The target is a transthyretin-like family protein from Mesorhabditis belari, possibly just one domain of it: MFSFLLFFGLFAFTQQFSNQEATVTGNILCKNQPIRENTTVTIWDDDFIGDDELNSTMTDNNGFFYLYGQEFVYFSFQPFISLRHGCGPVSLCQCGKRCEYETRIWIPSTAPGETHHMGKIRLDRLPAVNATVITTASCLA

The starting design is an 85-residue minibinder: MKEKIRQVAIYPNRGNGKDEYLILDISVKDKDTVDVKAVAYDADKKEPKVSFNLNDLLNFKFDLDLDDDVKQKIKKTIIEAIEKR

Backbone model:
């Protein structure tokens, strides 16, 4: 009886989901003033096919936000935060009308209980953060 | 025909203090024609360093020290700008 020939399982790996998370804080400024109160900040997982929205919060009257996102992922976790605003940089808006801006900032994942502190985030000029930042300007109708 | 213009600023200043940024001028002339001009700037001097067209940008035929993940973010941003016009 050749019972071992029926037991030909090739398990190269056992792949499993892992819980990934990011916690981030900062103070968002426009021209040295807090961004307006109740500005929405959203945290996403950057997926090549489509971004996964994880959570959102609103800034306080000092432009401060605290944002937590988590996801069970199979491959990678590439978190970023985003916000829509009217701040700038103004030089990016060349349509002869007002612009709406969307700023995206890639952040590291954090271990449980850790927080990534961005400090001051200036939307009207070059960011002084060690991060990839992408700002898109769209002309308002 | 209407031409749509969208501008994108990309600040790929990850790690080690390189203060360069890209300005993309995306012009949509019709459903089949998109024109992209990119200019890289030195942030300290605010002077243009080099300009390239869409082919050069997508093939990264320019002398910028960019990580591969930043290059993918740039490509994704261009694609999104074209699709959401």
């Amino acid at each position: 009886m050749f019972s071992f020939l029926l037991f030909f399982g090739l398990f190269a790996f056992t792949q499993q989901f892992s819980n990934q998370e990011a916690t981030v804080t900062g103070n968002i400024l426009c021209k040295n003033q807090p961004i307006r109160e109740n500005t929405t900040v959203t945290i996403w997982d950057d997926d090549f096919i489509g971004d996964d929205e994880l959570n959102s919060t609103m800034t306080d009257n000092n432009g401060f936000f605290y944002l937590y996102g988590q996801e069970f992922v199979y491959f990678s976790f590439q978190p970023f935060i985003s916000l829509r605003h009217g701040c700038g940089p103004v030089s990016l808006c060349q349509c002869g009308k007002r612009c709406e801006y969307e700023t995206r900032i890639w952040i590291p994942s954090t271990a449980p209980g850790e927080t990534h502190h961005m400090g001051k985030i200036r939307l009207d000029r070059l960011p002084a953060v060690n991060a990839t930042v992408i700002t898109t300007a769209s002309c308002l109708a | 025909m209407k031409e749509k213009i969208r501008q994108v600023a990309i600040y790929p200043n990850r790690g080690n203090g390189k203060d360069e940024y890209l300005i993309l001028d995306i012009s949509v002339k019709d459903k089949d024609t998109v024109d992209v001009k990119a200019v890289a700037y030195d942030a300290d001097k605010k002077e243009p360093k080099v300009s390239f067209n869409l082919n050069d940008l997508l093939n990264f035929k320019f002398d910028l020290d960019l990580d591969d993940d930043v290059k993918q973010k740039i490509k994704k941003t261009i694609i999104e700008a074209i699709e959401k016009r």

The site centers on a target strand running from Val133 to Cys139, which pairs through backbone hydrogen bonds with the binder's first strand. The binder's second strand meets the target's Leu92 and Leu126, and its helix faces the target's Trp106 and the charged Asp46, Asp51 and Arg104. All structures here are models, so every effect on binding is a prediction rather than a measurement.

The first trial changes the binder's isoleucine 5 to threonine and asparagine 13 to lysine. Ile5, in the first strand, has no lasting contact, while Asn13, in a loop, grazes the target's Asn130 and Ala131. The modelled interaction gets stronger, and this becomes the current lead. Lys13 rests against both target residues and its backbone hydrogen-bonds to Thr132, whereas Thr5 gains nothing. The snugger loop may explain the gain, though the changes arrive together.

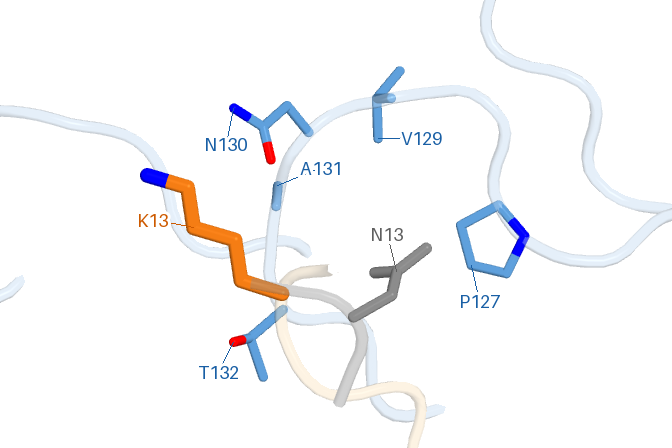
Asparagine 13 to lysine, with the old side chain gray, the new one orange and target residues, including Asn130, Ala131 and Thr132, blue. Only one of the repeated predictions is pictured each time, with dashes for its possible hydrogen bonds; the text counts only contacts that most of the models share.

Next come alanine 9 to leucine and glutamate 80 to lysine. Ala9 touches the target's Leu92 and pairs with its Thr135, and the helix residue Glu80 forms a salt bridge with the target's Arg104. The calculation strongly disfavors the variant and finds no reliable placement for it. Leucine might crowd the paired strands, or lysine might repel Arg104.

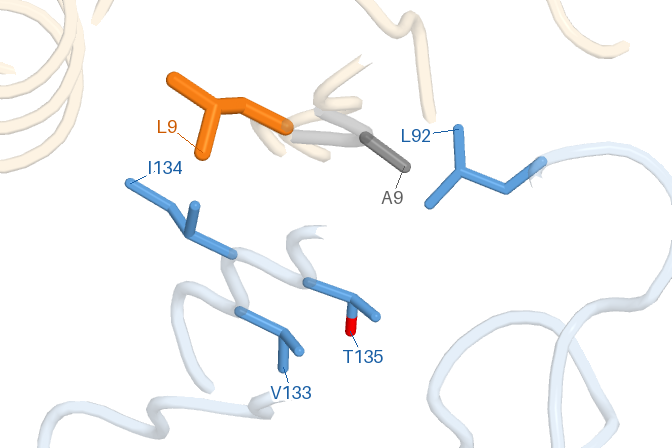
Alanine 9 to leucine, overlaid on the earlier pose near the target's Leu92 and Thr135.

The third trial takes glutamine 7 to glutamate and arginine 14 to isoleucine. Gln7 touches the target's Leu92 and Gln94 and pairs with its Ala137; Arg14 sits in a loop without a regular partner. This scores below the current lead. Glu7 loses Gln94 and Ile14 finds no contact. A charge beside the nonpolar Leu92 may be costly.

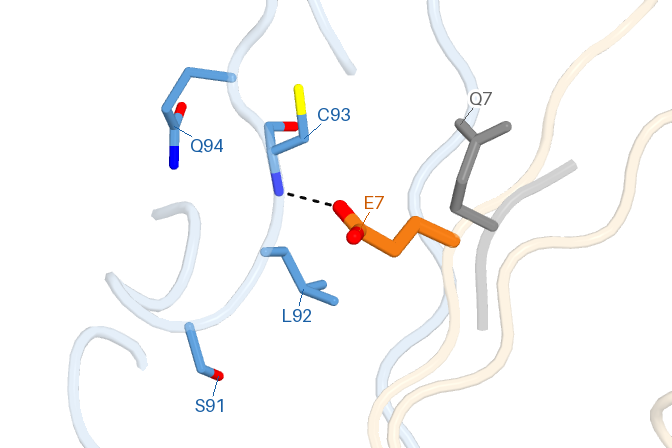
Glutamine 7 to glutamate beside the target's Leu92 and Gln94.

Now we change lysine 13 to glutamate and lysine 73 to arginine. Lys13 holds the target's Asn130 to Thr132 loop, and Lys73, on the helix, lies against the target's Trp106. The modelled interaction gets much weaker. Arg73 keeps Trp106 and adds a hydrogen bond to Thr132, but Glu13 only skims the loop and loses its backbone bond, which is plausibly the larger effect.

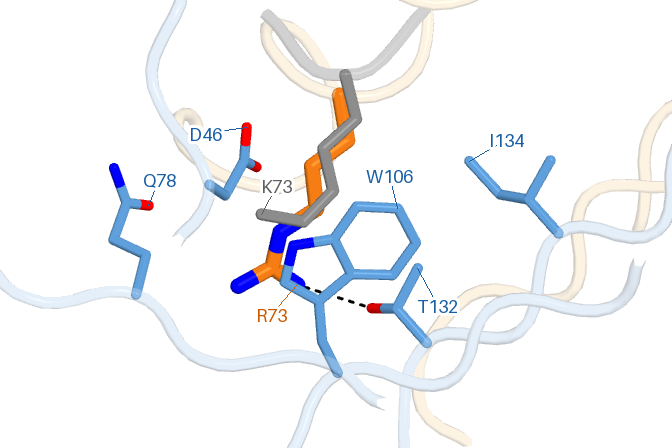
Lysine 73 to arginine near the target's Trp106 and Thr132.

Trial five changes threonine 77 to valine, at a helix position that just brushes the target's Ile134. It is predicted to stabilize the complex and becomes the current lead. Val77 settles against Ile134, and the binder's Lys73 now reaches Ile134 and Thr132, although its Tyr11 loses some packing. Replacing a hydroxyl with a methyl keeps the shape and probably suits this greasy neighbor better.

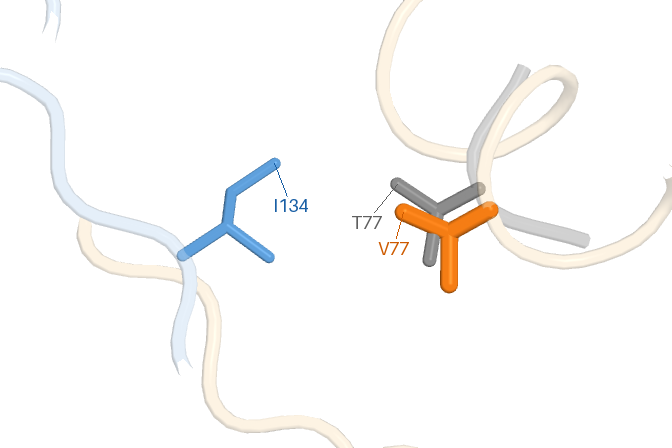
Threonine 77 to valine next to the target's Ile134.

Back on the first strand, we take tyrosine 11 to glycine and proline 12 to valine. Tyr11 leans on the target's Pro127 and pairs with its Val133, and Pro12 lightly touches its Thr132. The result scores far below the current lead. The strand slips: Gly11 now pairs with Thr135, and the binder's Ala9 with Ala137. Losing the ring and the rigid proline may remove what keeps the strands aligned.

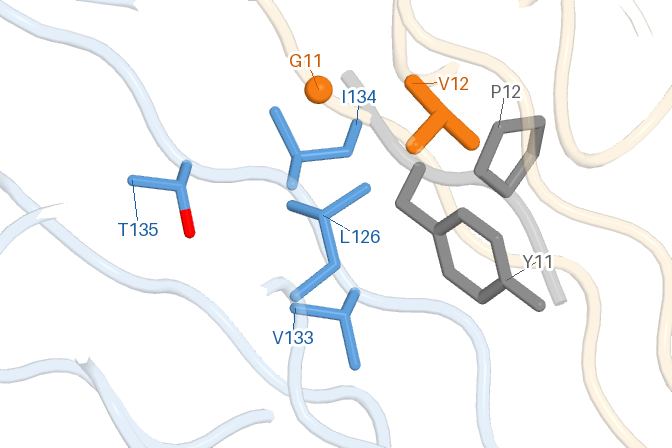
Tyrosine 11 to glycine and proline 12 to valine, with the old binder overlaid on the new pose near the target's Val133 and Thr135.

Trial seven changes arginine 6 to methionine and alanine 9 to methionine. These strand residues touch the target's Thr136 and Leu92, respectively. The calculation disfavors the pair. Both methionines keep those contacts, but the binder's Lys73 loses the target's Thr132 and Ile134. Added bulk might nudge the helix, though the contacts give no clear cause.

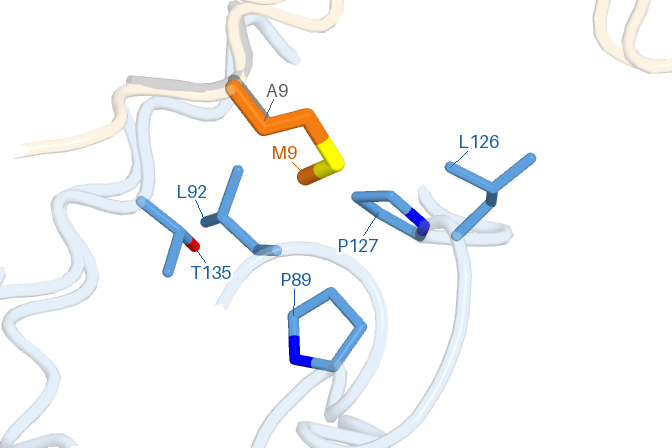
Alanine 9 to methionine among the target's Leu92, Leu126 and Thr135.

We then try tyrosine 11 to proline and aspartate 69 to lysine. Tyr11 pairs with the target's Val133, while Asp69, on the helix, grazes its Gln78. This is predicted to destabilize the complex severely, and no dependable arrangement emerges. Proline lacks the amide hydrogen used in strand pairing, making it the likelier cause.

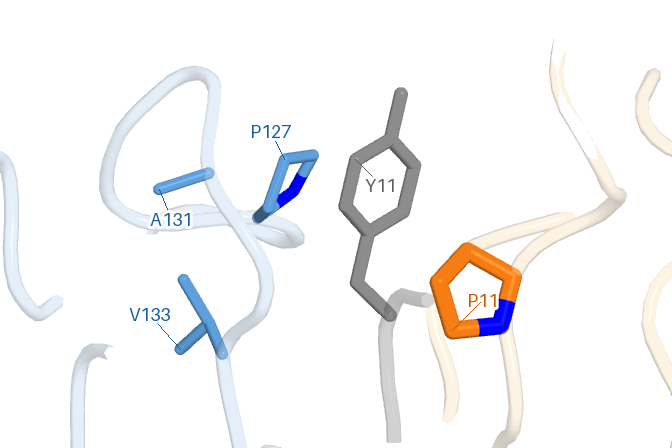
Tyrosine 11 to proline, overlaid on the earlier pose by the target's Pro127 and Val133.

Trial nine combines glutamine 7 to isoleucine with tyrosine 11 to valine, residues that pair with the target's Ala137 and Val133. The modelled interaction weakens sharply. The binder moves, both pairings disappear, and Val11 has no lasting contact. Both new residues normally suit strands, so the missing tyrosine ring is a reasonable suspect.

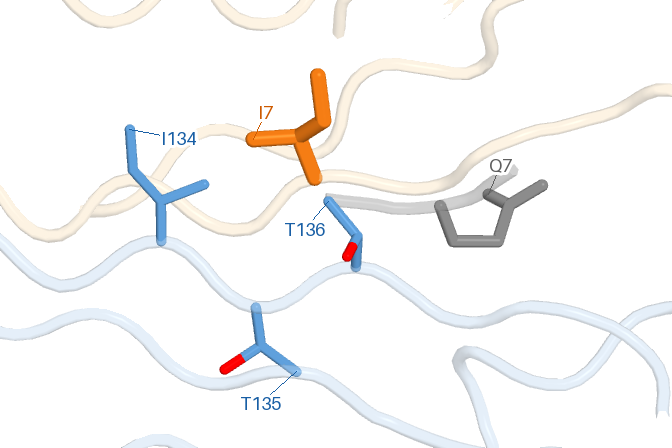
Glutamine 7 to isoleucine, with the old binder overlaid on the new pose near the target's Ile134 to Thr136.

The tenth trial changes lysine 75 to arginine, where the helix touches the target's Phe48. It scores about level with the current lead, which stays. Arg75 lets go of Phe48, while the binder's Lys13 gains a hydrogen bond to the target's Asn130. The Phe48 contact seems to matter little.

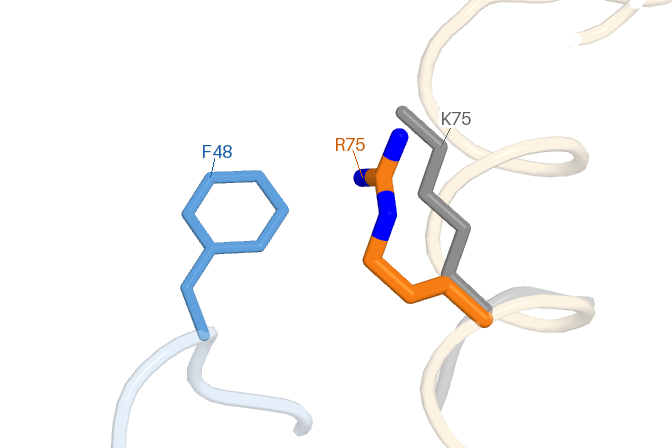
Lysine 75 to arginine near the target's Phe48.

Next are glutamine 7 to lysine and aspartate 69 to serine. Gln7 lies against the target's Leu92 and Gln94, and Asp69 brushes its Gln78. The variant is heavily disfavored by the calculation. The binder repositions, Lys7 merely skims Thr136, and the second strand loses Leu92 and Leu126. Again, a charge may fit poorly at position 7, though Ser69 could contribute.

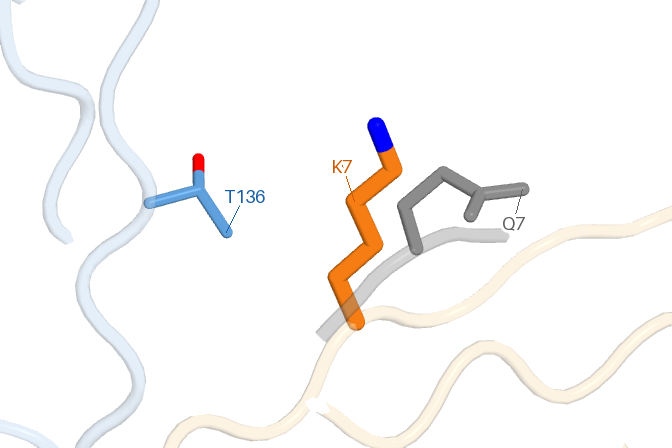
Glutamine 7 to lysine, with the old binder overlaid on the new pose by the target's Thr136.

Trial twelve takes glutamine 7 to valine and lysine 73 to leucine. Gln7 touches the target's Leu92 and Gln94, and Lys73 its Trp106, Thr132 and Ile134. The pair scores above the current lead and replaces it. Val7 keeps Leu92 and the backbone pairing with Ala137, and Leu73 keeps Trp106 and Ile134. The polar partners drop away, so better nonpolar matching is a likely reason, with neither change tested alone.

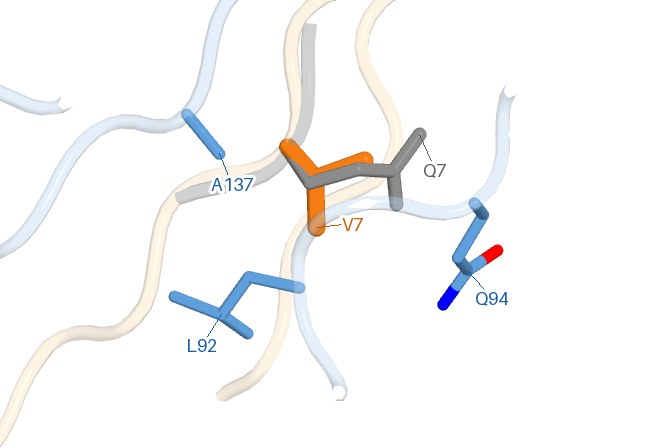
Glutamine 7 to valine beside the target's Leu92, Gln94 and Ala137.

On the second strand, we change isoleucine 23 to asparagine, at a position resting on the target's Leu92. The modelled interaction becomes far weaker. Asn23 hardly reaches Leu92, and the binder's Lys13 loses its bond to Thr132. A polar amide is probably a poor cover for that leucine.

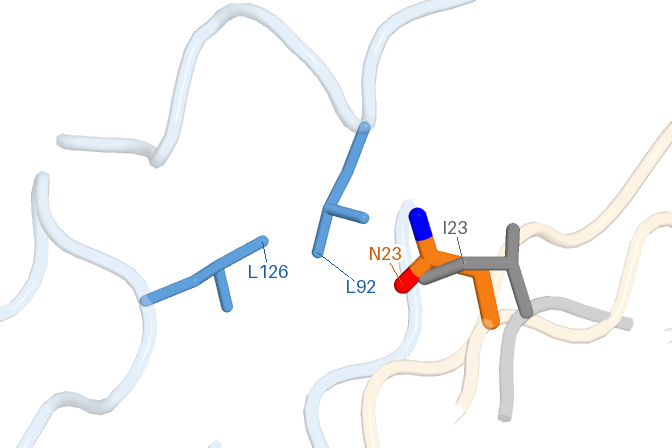
Isoleucine 23 to asparagine near the target's Leu92 and Leu126.

Trial fourteen makes isoleucine 23 to asparagine together with valine 70 to isoleucine. Ile23 covers the target's Leu92, while Val70, on the helix, has no regular partner. This too scores far below the current lead. Ile70 adds no contact, and although the binder's Tyr11 regains some packing, the loosened hold on Leu92 apparently dominates.

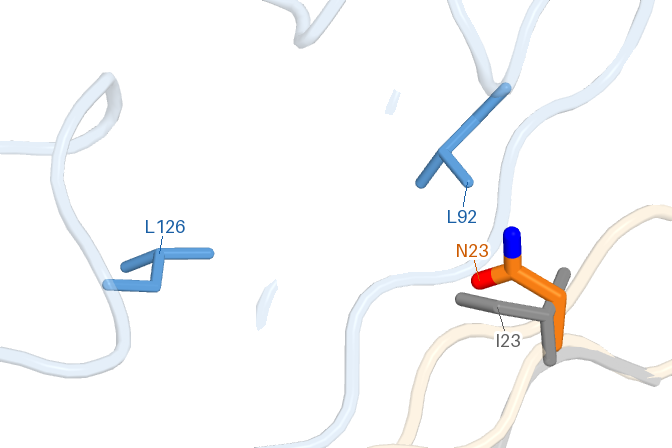
Isoleucine 23 to asparagine in the double variant, with the target's Leu92 and Leu126.

Now we take threonine 5 to valine, where the first strand grazes the target's Ala137, Ser138 and Cys139. The change is predicted to destabilize the complex greatly, leaving no trustworthy placement. The hydroxyl may help here, but such light contacts do not explain the size of the loss, especially as the starting design carries isoleucine at this position.

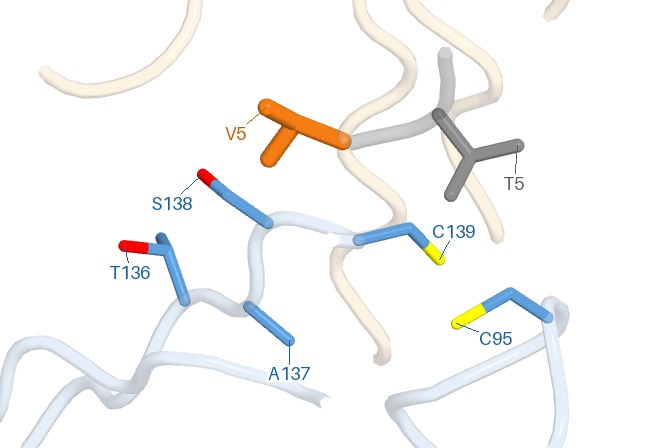
Threonine 5 to valine by the target's Ala137, Ser138 and Cys139.

Trial sixteen changes valine 7 to proline and lysine 75 to arginine. Val7 touches the target's Leu92 and pairs with its Ala137, and Lys75 now has no lasting contact. The calculation strongly disfavors this and cannot place the binder with confidence. Since Arg75 was neutral earlier, proline probably breaks the strand pairing.

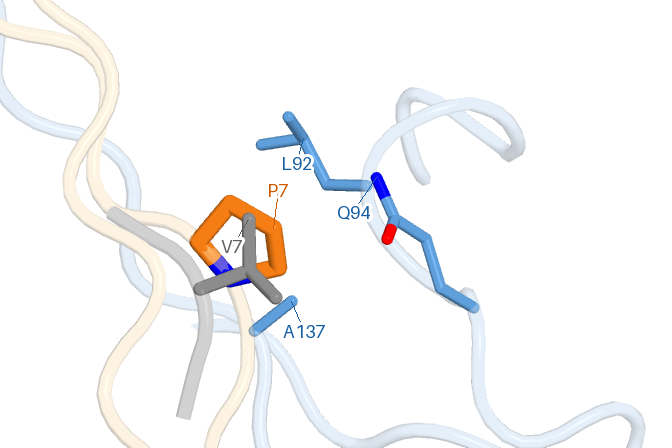
Valine 7 to proline, overlaid on the earlier pose near the target's Leu92 and Ala137.

Then comes arginine 6 to threonine, a strand position lying against the target's Thr136. The modelled interaction gets weaker. Thr6 only brushes Thr136 and the residues after it, suggesting that arginine's long chain supplies packing a short one cannot.

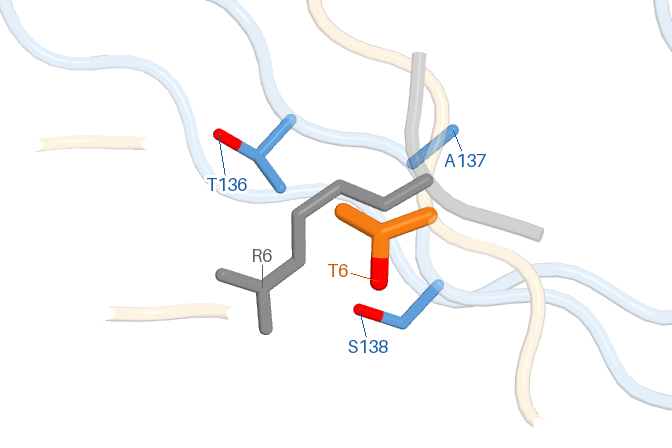
Arginine 6 to threonine near the target's Thr136, Ala137 and Ser138.

Trial eighteen takes glutamate 3 to phenylalanine and valine 8 to isoleucine. Glu3 is a loop residue with no regular partner, and Val8 touches the target's Thr136. The variant scores far below the current lead, with no reliable binding position. Isoleucine might overfill a tight spot, but the contacts cannot separate its effect from the phenylalanine's.

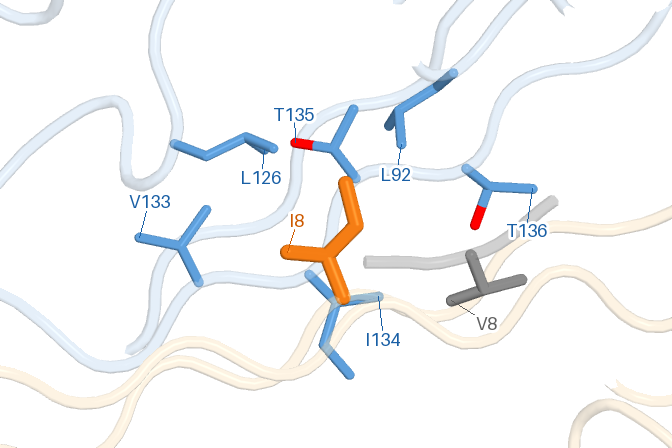
Valine 8 to isoleucine, overlaid on the earlier pose along the target's Val133 to Thr136.

In trial nineteen we change valine 7 to proline and glutamine 72 to arginine. Val7 pairs with the target's Ala137, while Gln72, on the helix, makes no lasting contact. A large destabilization is predicted, and again no convincing complex forms. Proline, shared with trial sixteen, is the probable cause.

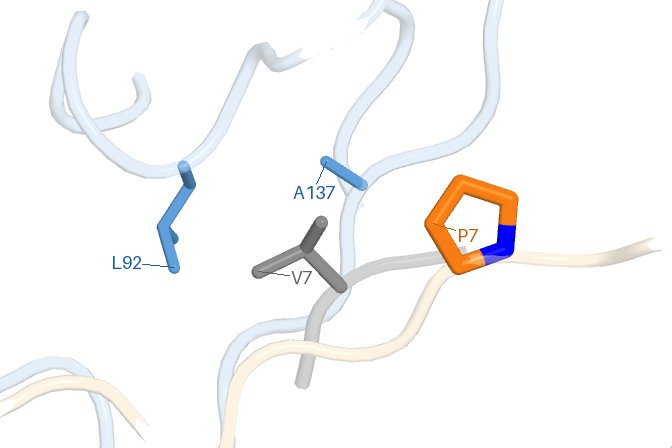
Valine 7 to proline beside the target's Leu92 and Ala137.

The best design overall is the one from trial twelve: MKEKTRVVAIYPKRGNGKDEYLILDISVKDKDTVDVKAVAYDADKKEPKVSFNLNDLLNFKFDLDLDDDVKQLIKKVIIEAIEKR

It carries Thr5, Val7, Lys13, Leu73 and Val77, scores far above the start, and has a confidently predicted interface.

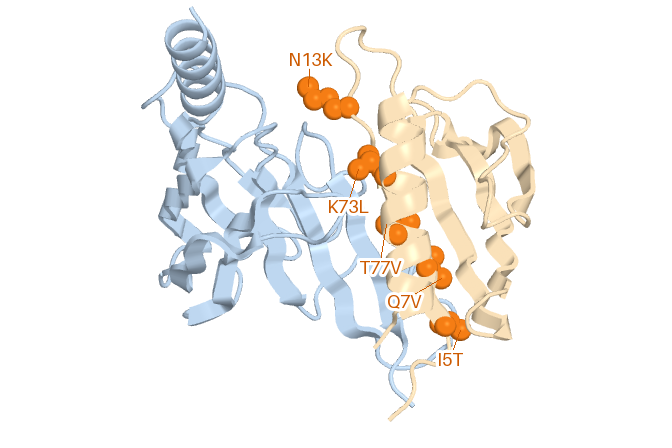
The final complex, with the target pale blue, the binder pale orange and side chains that differ from the start as orange spheres.

What does this target want? The predictions favor a binder strand whose positions 7, 9 and 11 pair with the target's Ala137, Thr135 and Val133. Along it, they favor threonine at 5, a long arginine at 6 and tyrosine at 11, followed by lysine at 13 against the target's Asn130 loop. They favor nonpolar cover for the target's Leu92 from the binder's Val7, Ala9 and Ile23, and for its Ile134 and Trp106 from the binder's Val77 and Leu73. The best model also keeps salt bridges from the binder's Lys76 to Asp46 and Asp51, and from its Glu80 to Arg104.

The calculations argue against asparagine at 23, valine at 5 and threonine at 6, each tested alone. On the less certain evidence of paired changes, they also disfavor proline in the pairing strand, charge at 7, extra bulk at 8 or 9, and losing the ring at 11.